Substitutions in a nanobody designed against a Bacillaceae helix-turn-helix transcriptional regulator

Target, the helix-turn-helix transcriptional regulator: MVHYEPSSFHLIREIKRMMTEKEYYFLLRRKKKITHIEIAKHIGCSQSLISRYERGNSDMSKIKIEKYRSYIDQK

Starting nanobody, numbered sequentially like the target: QVKLQESGGGLVQPGGSLRLSCASSVPNSTFYVMGWYRQAPGKQRELVAGINKKGTIYYADSVKGRFTISRDDAKNTVFLQMNSLTTEDTAVYYCNALRITDDDYTFYWGQGTQVTVSS

Structure prediction before any mutation:
């Protein structure tokens, strides 16, 4: 039996091109179990900003978005 | 409860056609992406085709030009038209859908429908 990462990680990667970058990173963050607190600490902002950014209720600076995506990618 | 139900599988000769249907117990607008996966005996499940809310469509290279995904949002249904079938298309075909909420996401799966392409 081949055992590796649950199918949802592979599913996320397979459907990436059918998603926006924001949606892709939201799914990837959730799959990797990275909390808003953890990312907010890394980029130096509030966890509510991360939450609002992900929901489309607020924007973040380009630099913050880059750090957010980089952190998720490296984990 | 969200429920996906496939139908339309069966036995067909090479070169033949089948149309699979996936009915959802909730409106298609519930899902960001809907699609079809297949799993042949002894192989890993693979994405065959997908369609998102905006109508963006993906096909696996192995099915391009032969398969067509579509949906009927009035009937909460997504379809896979499969033409020019070969024995390599023999598999269980699964409907899959992705729901995204403010705080989470969920993938839903149907139970599968068997497609057998045989002389």
């Amino acid at each position: 039996m081949v055992h590796y990462e649950p199918s949802s990680f592979h599913l996320i990667r397979e459907i990436k091109r059918m998603m926006t970058e924001k949606e892709y990173y939201f799914l990837l963050r959730r799959k990797k179990k990275i909390t808003h607190i953890e990312i907010a600490k890394h980029i130096g902002c509030s966890q509510s900003l991360i939450s609002r950014y992900e929901r489309g209720n607020s924007d973040m600076s380009k630099i913050k978005i880059e750090k957010y995506r980089s952190y998720i990618d490296q984990k | 409860q969200v429920k996906l139900q496939e139908s339309g599988g069966g036995l067909v000769q090479p070169g033949g056609s089948l149309r699979l249907s996936c009915a959802s117990s909730v409106p298609n607008s519930t899902f960001y992406v809907m699609g079809w996966y297949r799993q042949a005996p002894g192989k890993q499940r693979e994405l065959v085709a997908g369609i998102n809310k905006k109508g963006t469509i993906y096909y696996a290279d192995s099915v391009k030009g032969r398969f067509t995904i579509s949906r009927d949002d009035a009937k909460n249904t997504v379809f896979l038209q499969m033409n020019s079938l070969t024995t390599e298309d023999t598999a269980v075909y699964y409907c899959n859908a992705l729901r995204i909420t403010d705080d989470d996401y969920t993938f839903y799966w149907g139970q599968g429908t068997q497609v057998t392409v045989s002389s």

All structures and effects described here are predicted, and none rests on measurement.

Trial 1. Y58W replaces a CDR2 tyrosine that lies against target R17 and M18. Judged against the running best, initially the starting design, it confers diminished predicted binding. The tryptophan meets the same two residues, so its larger ring seems to add bulk without finding a new partner.

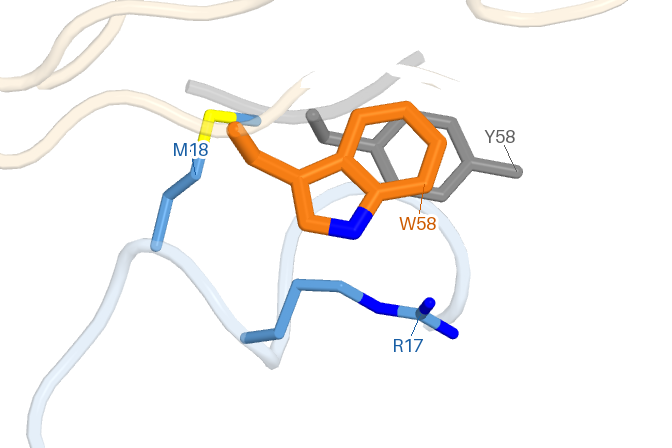
Y58W beside target R17 and M18, with the old side chain in gray, the new one in orange and target residues in blue. The close-ups each come from a single predicted structure, whose polar contacts are dashed; the text counts only contacts that most of the models share.

Trial 2. F107W enlarges a CDR3 phenylalanine that rests on target S8, L11, I12 and I15. Due to this substitution, the predicted interaction is severely undermined. No reliable pose emerges, possibly because the largely hydrophobic patch has no room for an indole.

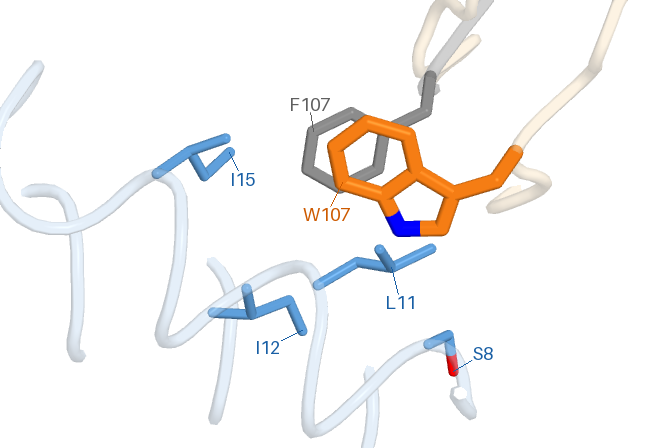
F107W with target S8, L11, I12 and I15.

Trial 3. D104T removes a CDR3 aspartate that forms a salt bridge with target R30. The substitution is a predicted downgrade to binding. Threonine only grazes R30, and a new contact between binder Y105 and target K31 apparently cannot make up for the lost charge pair.

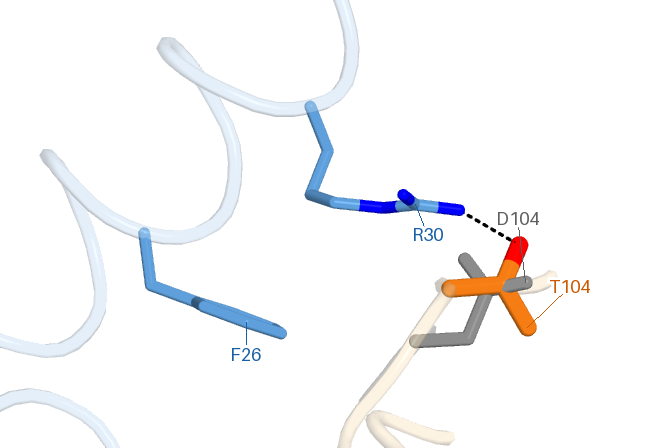
D104T with target F26 and R30.

Trial 4. D102N and Y105G alter two CDR3 residues, the aspartate touching target R55 and the tyrosine covering target L27 and R30. Compared with the running best, the variant is predicted to bind worse. N102 merely brushes R30, G105 makes a backbone hydrogen bond to target K31, and binder I100 leaves target F26. Loss of the ring is a plausible cause, but the two effects cannot be separated.

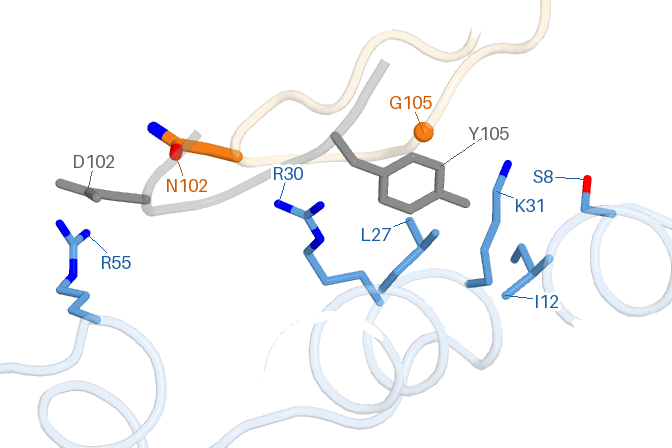
Y105G and D102N with target S8, I12, L27, R30, K31 and R55.

Trial 5. Y105R puts arginine in place of the tyrosine on target L27 and R30. Judged against the running best, it confers greatly diminished predicted binding. The variant has no dependable pose. A positive charge probably sits poorly near target R30 and K31, and the aromatic cover for L27 is gone.

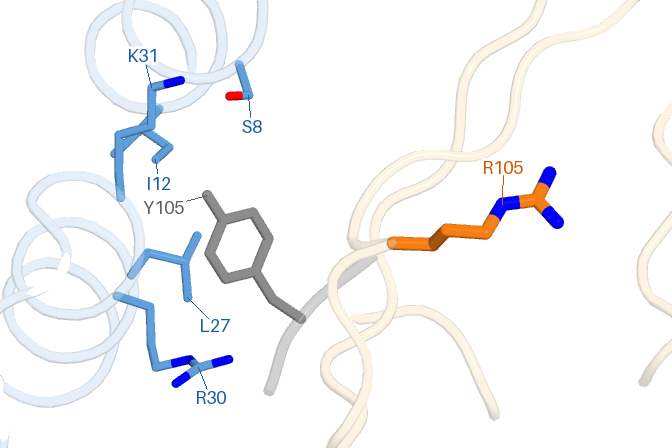
Y105R laid onto the earlier design's pose, with target S8, I12, L27, R30 and K31.

Trial 6. Y32M and Y58S replace two tyrosines: Y32 in CDR1 touches target M19 and E23 and hydrogen bonds to E23, while Y58 lies on target R17 and M18. With both substitutions, the predicted interaction is essentially undisturbed. M32 keeps the packing without the hydrogen bond, and S58 keeps its neighbors and adds a hydrogen bond to R17. The pose shifts, and binder I100 moves from target F26 to R30. That arginine now bonds to the backbone of binder T101 and D102 instead of pairing with D103 and D104. Gains and losses may cancel, and the running best stands.

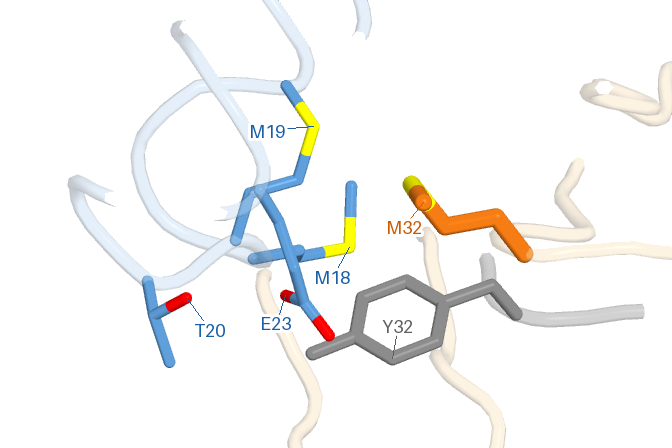
Y32M with target M18, M19, T20 and E23.

Trial 7. D103N neutralizes a CDR3 residue whose backbone hydrogen bonds to target R30. This amounts to a downgrade in predicted binding. The bond survives, so the contacts do not explain the result. A negative charge may be useful near target R30 and R55.

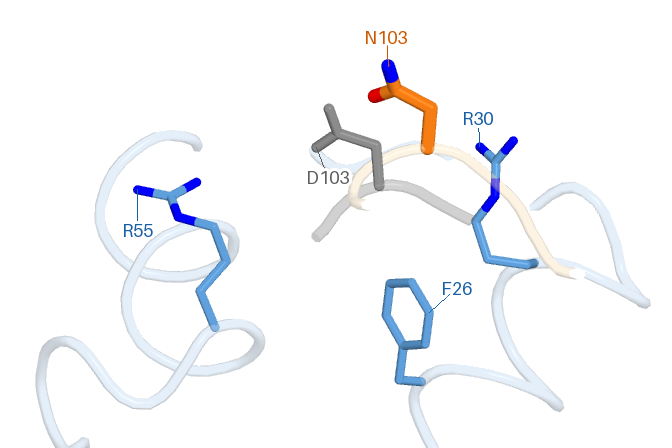
D103N with target F26, R30 and R55.

Trial 8. D102P replaces the CDR3 aspartate that leans on target R55. Set against the running best, the variant is predicted to bind better. Proline keeps the R55 contact, although the backbone hydrogen bond from binder D103 to target R30 is lost. Proline restricts the backbone and may hold the loop in a favorable shape. D102P is carried forward.

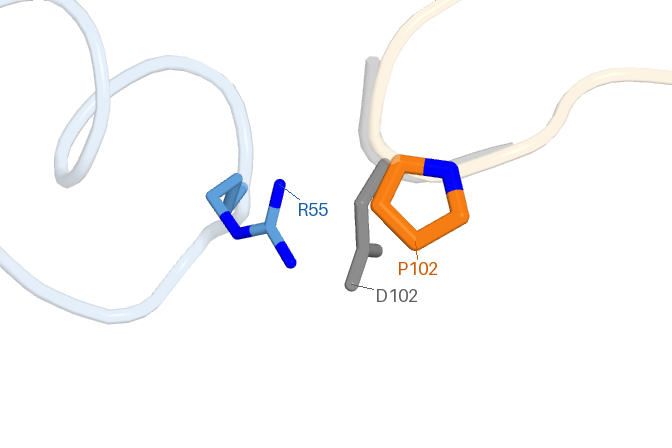
D102P with target R55.

Trial 9. Y105F removes the hydroxyl from the ring that lies on target L27 and R30. Judged against the running best, it confers no appreciable change in predicted binding. In a shifted pose, F105 also reaches target I12 and K31. Binder Y32 trades target M19 and its E23 hydrogen bond for F26 and L27, binder I100 leaves E23, and binder Y37 gains a hydrogen bond to target E14. The ring appears to matter more than the hydroxyl. Tyrosine is retained.

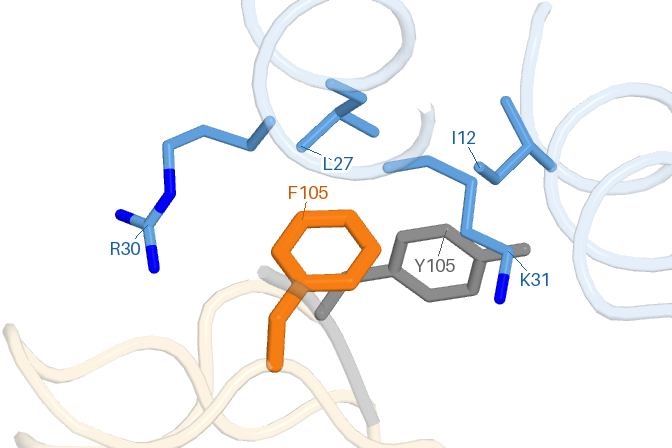
Y105F with target I12, L27, R30 and K31, the old binder laid onto the new pose.

Trial 10. Y58K replaces the CDR2 tyrosine, which in the running best rests on target M18. The substitution leaves the predicted interaction about as it was. Lysine still touches M18 and adds a hydrogen bond to the backbone of target E14, suggesting that a flexible polar chain can stand in for the ring. It is not carried forward.

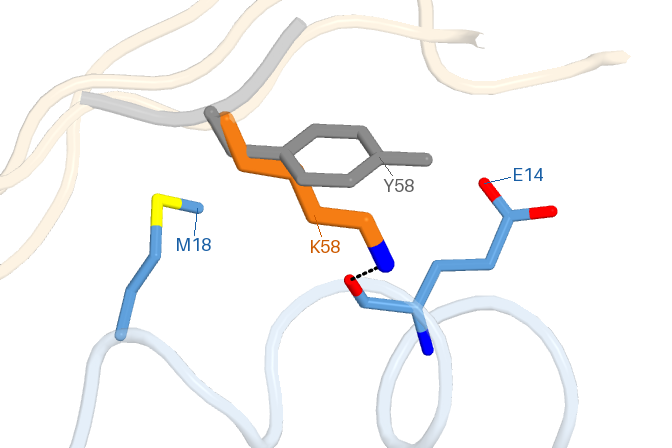
Y58K with target E14 and M18.

Trial 11. Y32K replaces the CDR1 tyrosine that contacts target M19 and hydrogen bonds to target E23. The substitution is a predicted upgrade to binding. Lysine stays against both residues and forms a salt bridge with E23, the likely source of the gain. Binder N52 adds packing against target M18, binder L98 reaches target I15, and binder D103 recovers its backbone bond to target R30. Y32K joins D102P in the running best.

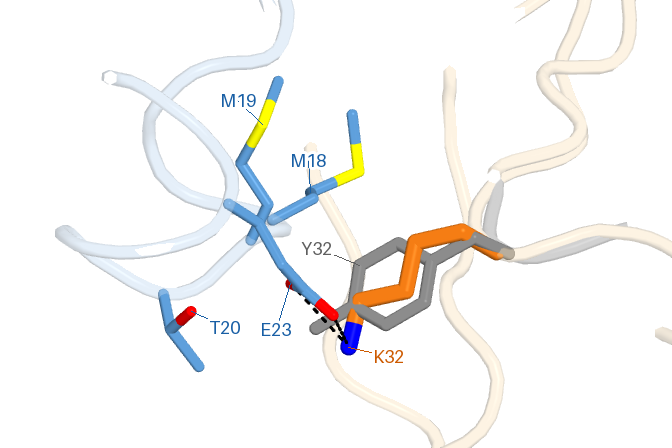
Y32K with target M18, M19, T20 and E23.

Trial 12. Y105R and F107Y change two CDR3 rings, the first on target L27 and R30 and the second on target L11, I12 and I15. Compared with the running best, the variant is predicted to bind far worse. No trustworthy pose is found. Y105R was similarly damaging alone, so the effect of the added hydroxyl at position 107 remains unknown.

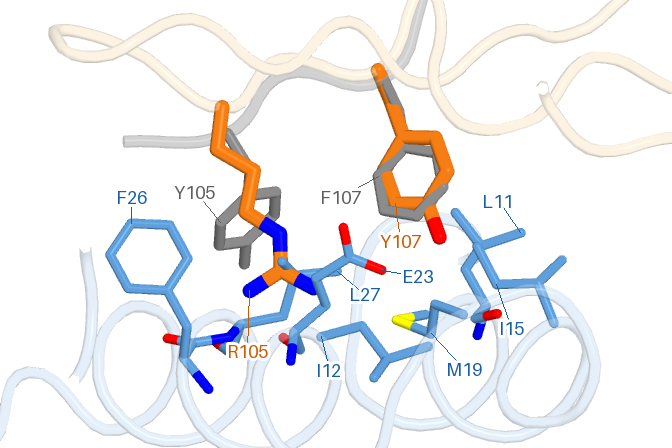
F107Y and Y105R laid onto the earlier design's pose, with target L11, I12, I15, M19, E23, F26 and L27.

Trial 13. N52M replaces a CDR2 asparagine that touches target M18 and hydrogen bonds to its backbone. Judged against the running best, it confers sharply diminished predicted binding. Methionine still meets M18 but lacks the bond. Binder K32 loses its packing on target M19 and E23, and binder L98 leaves target I15, while framework Q44 and R45 engage target H10 and framework L47 bonds to target E14. The asparagine probably anchors this side of the interface.

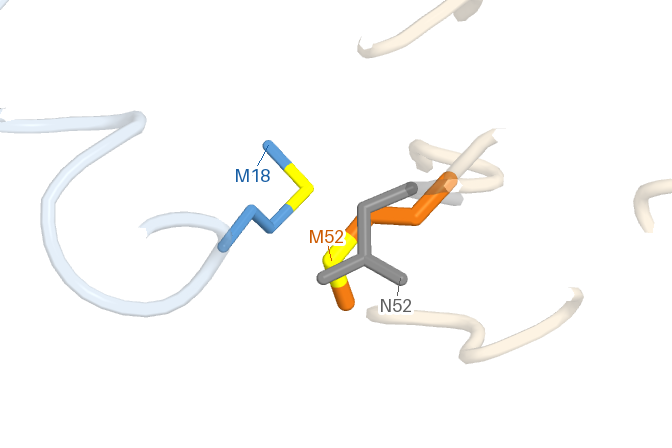
N52M with target M18.

Trial 14. K53S and Y58Q alter CDR2, where K53 has no lasting target contact and Y58 rests on target M18. Due to the pair, the predicted interaction is reinforced. S53 also stays clear of the target, while Q58 keeps M18 and hydrogen bonds to the backbone of target E14. Framework Q39 bonds to the backbone of target Y4, framework R45 meets target P6, and binder L98 leaves target I15. Y58K made the same contacts as Q58 without a gain, and neither substitution was tried alone, so the credit cannot be assigned. Both are carried forward.

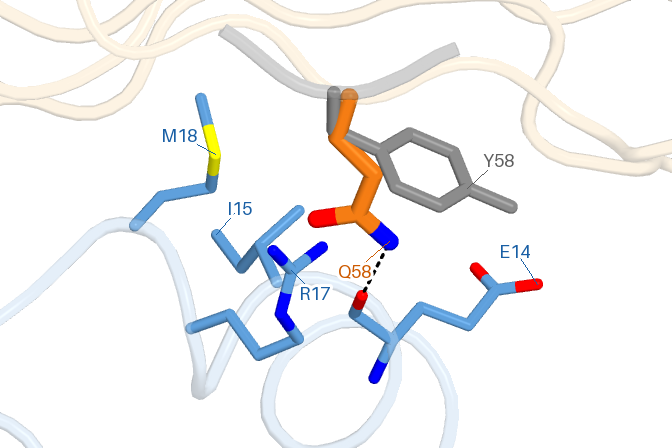
Y58Q with target E14, I15, R17 and M18.

Trial 15. Y105H puts a smaller, more polar ring in place of the tyrosine on target L27 and R30. It is a major downgrade to predicted binding. Histidine keeps both contacts and adds a hydrogen bond to R30, but binder Q39, L47 and D103 lose their respective links to target Y4, E14 and R30. Since phenylalanine was tolerated, the site seems to prefer a larger, more hydrophobic ring.

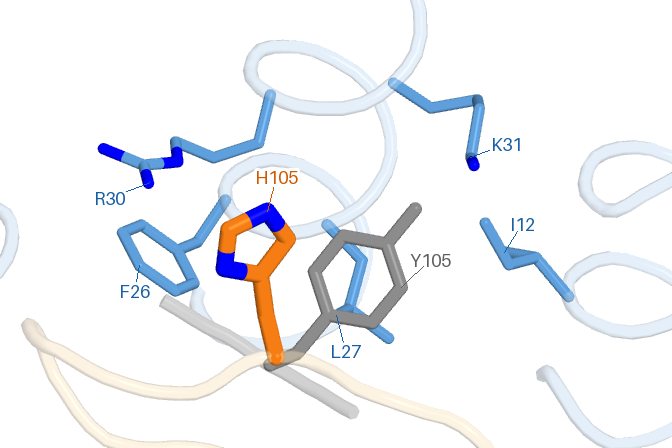
Y105H with target I12, F26, L27, R30 and K31.

Trial 16. K32Y and T56I replace the lysine that touches target M19 and pairs with E23, and a CDR2 threonine that grazes target M18. Set against the running best, the variant is predicted to bind far worse. Y32 reduces the salt bridge to a hydrogen bond, and I56 only skims target R17 and M18. Binder L47 gains a backbone bond to target E14, but binder Q39 and P102 lose target Y4 and R55. The result fits the value of lysine in trial 11, though T56I may contribute.

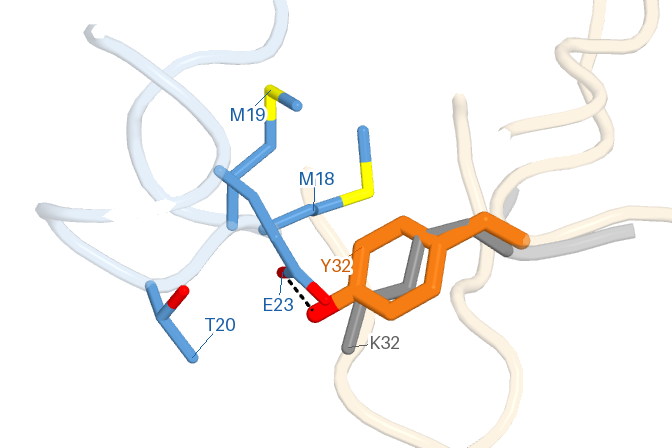
K32Y with target M18, M19, T20 and E23.

Trial 17. T101S and F107L change a CDR3 threonine that lightly touches target F26 and the phenylalanine on target L11, I12 and I15. Judged against the running best, they confer greatly diminished predicted binding. S101 still grazes F26, but L107 holds no stable contact. Binder Y37 and L47 make new contacts around target L11, E14 and I15, while binder Q39, R45 and Q58 lose target Y4, P6 and M18. Leucine may be too small for the patch, although its effect is not isolated.

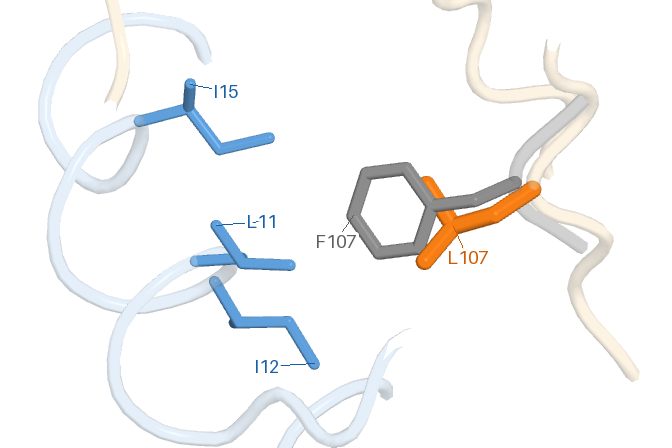
F107L with target L11, I12 and I15.

The overall best design carries Y32K, K53S, Y58Q and D102P. It is predicted to bind far better than the starting nanobody, and its interface is modelled with confidence.

Final sequence: QVKLQESGGGLVQPGGSLRLSCASSVPNSTFKVMGWYRQAPGKQRELVAGINSKGTIQYADSVKGRFTISRDDAKNTVFLQMNSLTTEDTAVYYCNALRITPDDYTFYWGQGTQVTVSS

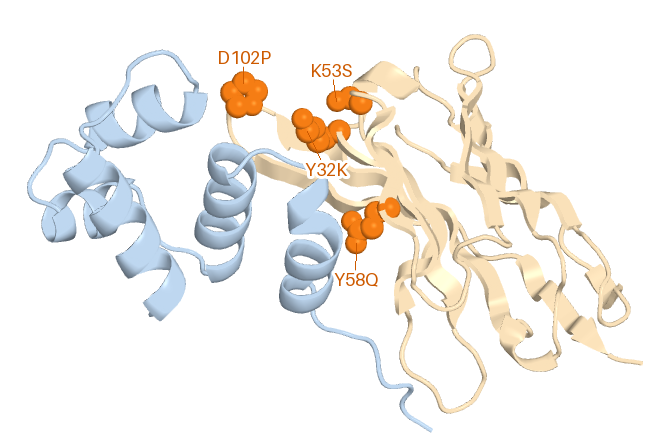
The final complex, with the target in pale blue, the binder in pale orange and side chains that differ from the start as orange spheres.

The predictions favor a binder that covers two hydrophobic areas on the target's helices with six-membered rings: phenylalanine at 107 on target L11, I12 and I15, and tyrosine or phenylalanine at 105 on target L27 and R30. Binder Y37 and W109 add cover for L11, and L98 and I100 for L27, though these were never varied. Around this core, the predictions favor complementary charges, with binder K32 facing target E23 and binder D103 and D104 facing target R55 and R30. Proline suits position 102. Near target M18, they favor asparagine at 52 for its backbone hydrogen bond and accept a flexible polar residue at 58, with glutamine there and serine at 53 helping as a pair.

The predictions disfavor tryptophan at 58 or 107, arginine or histidine at 105, methionine at 52, and neutral replacements for the aspartates at 103 and 104. Glycine at 105 and leucine at 107 also look unfavorable, although each was tried only alongside another substitution.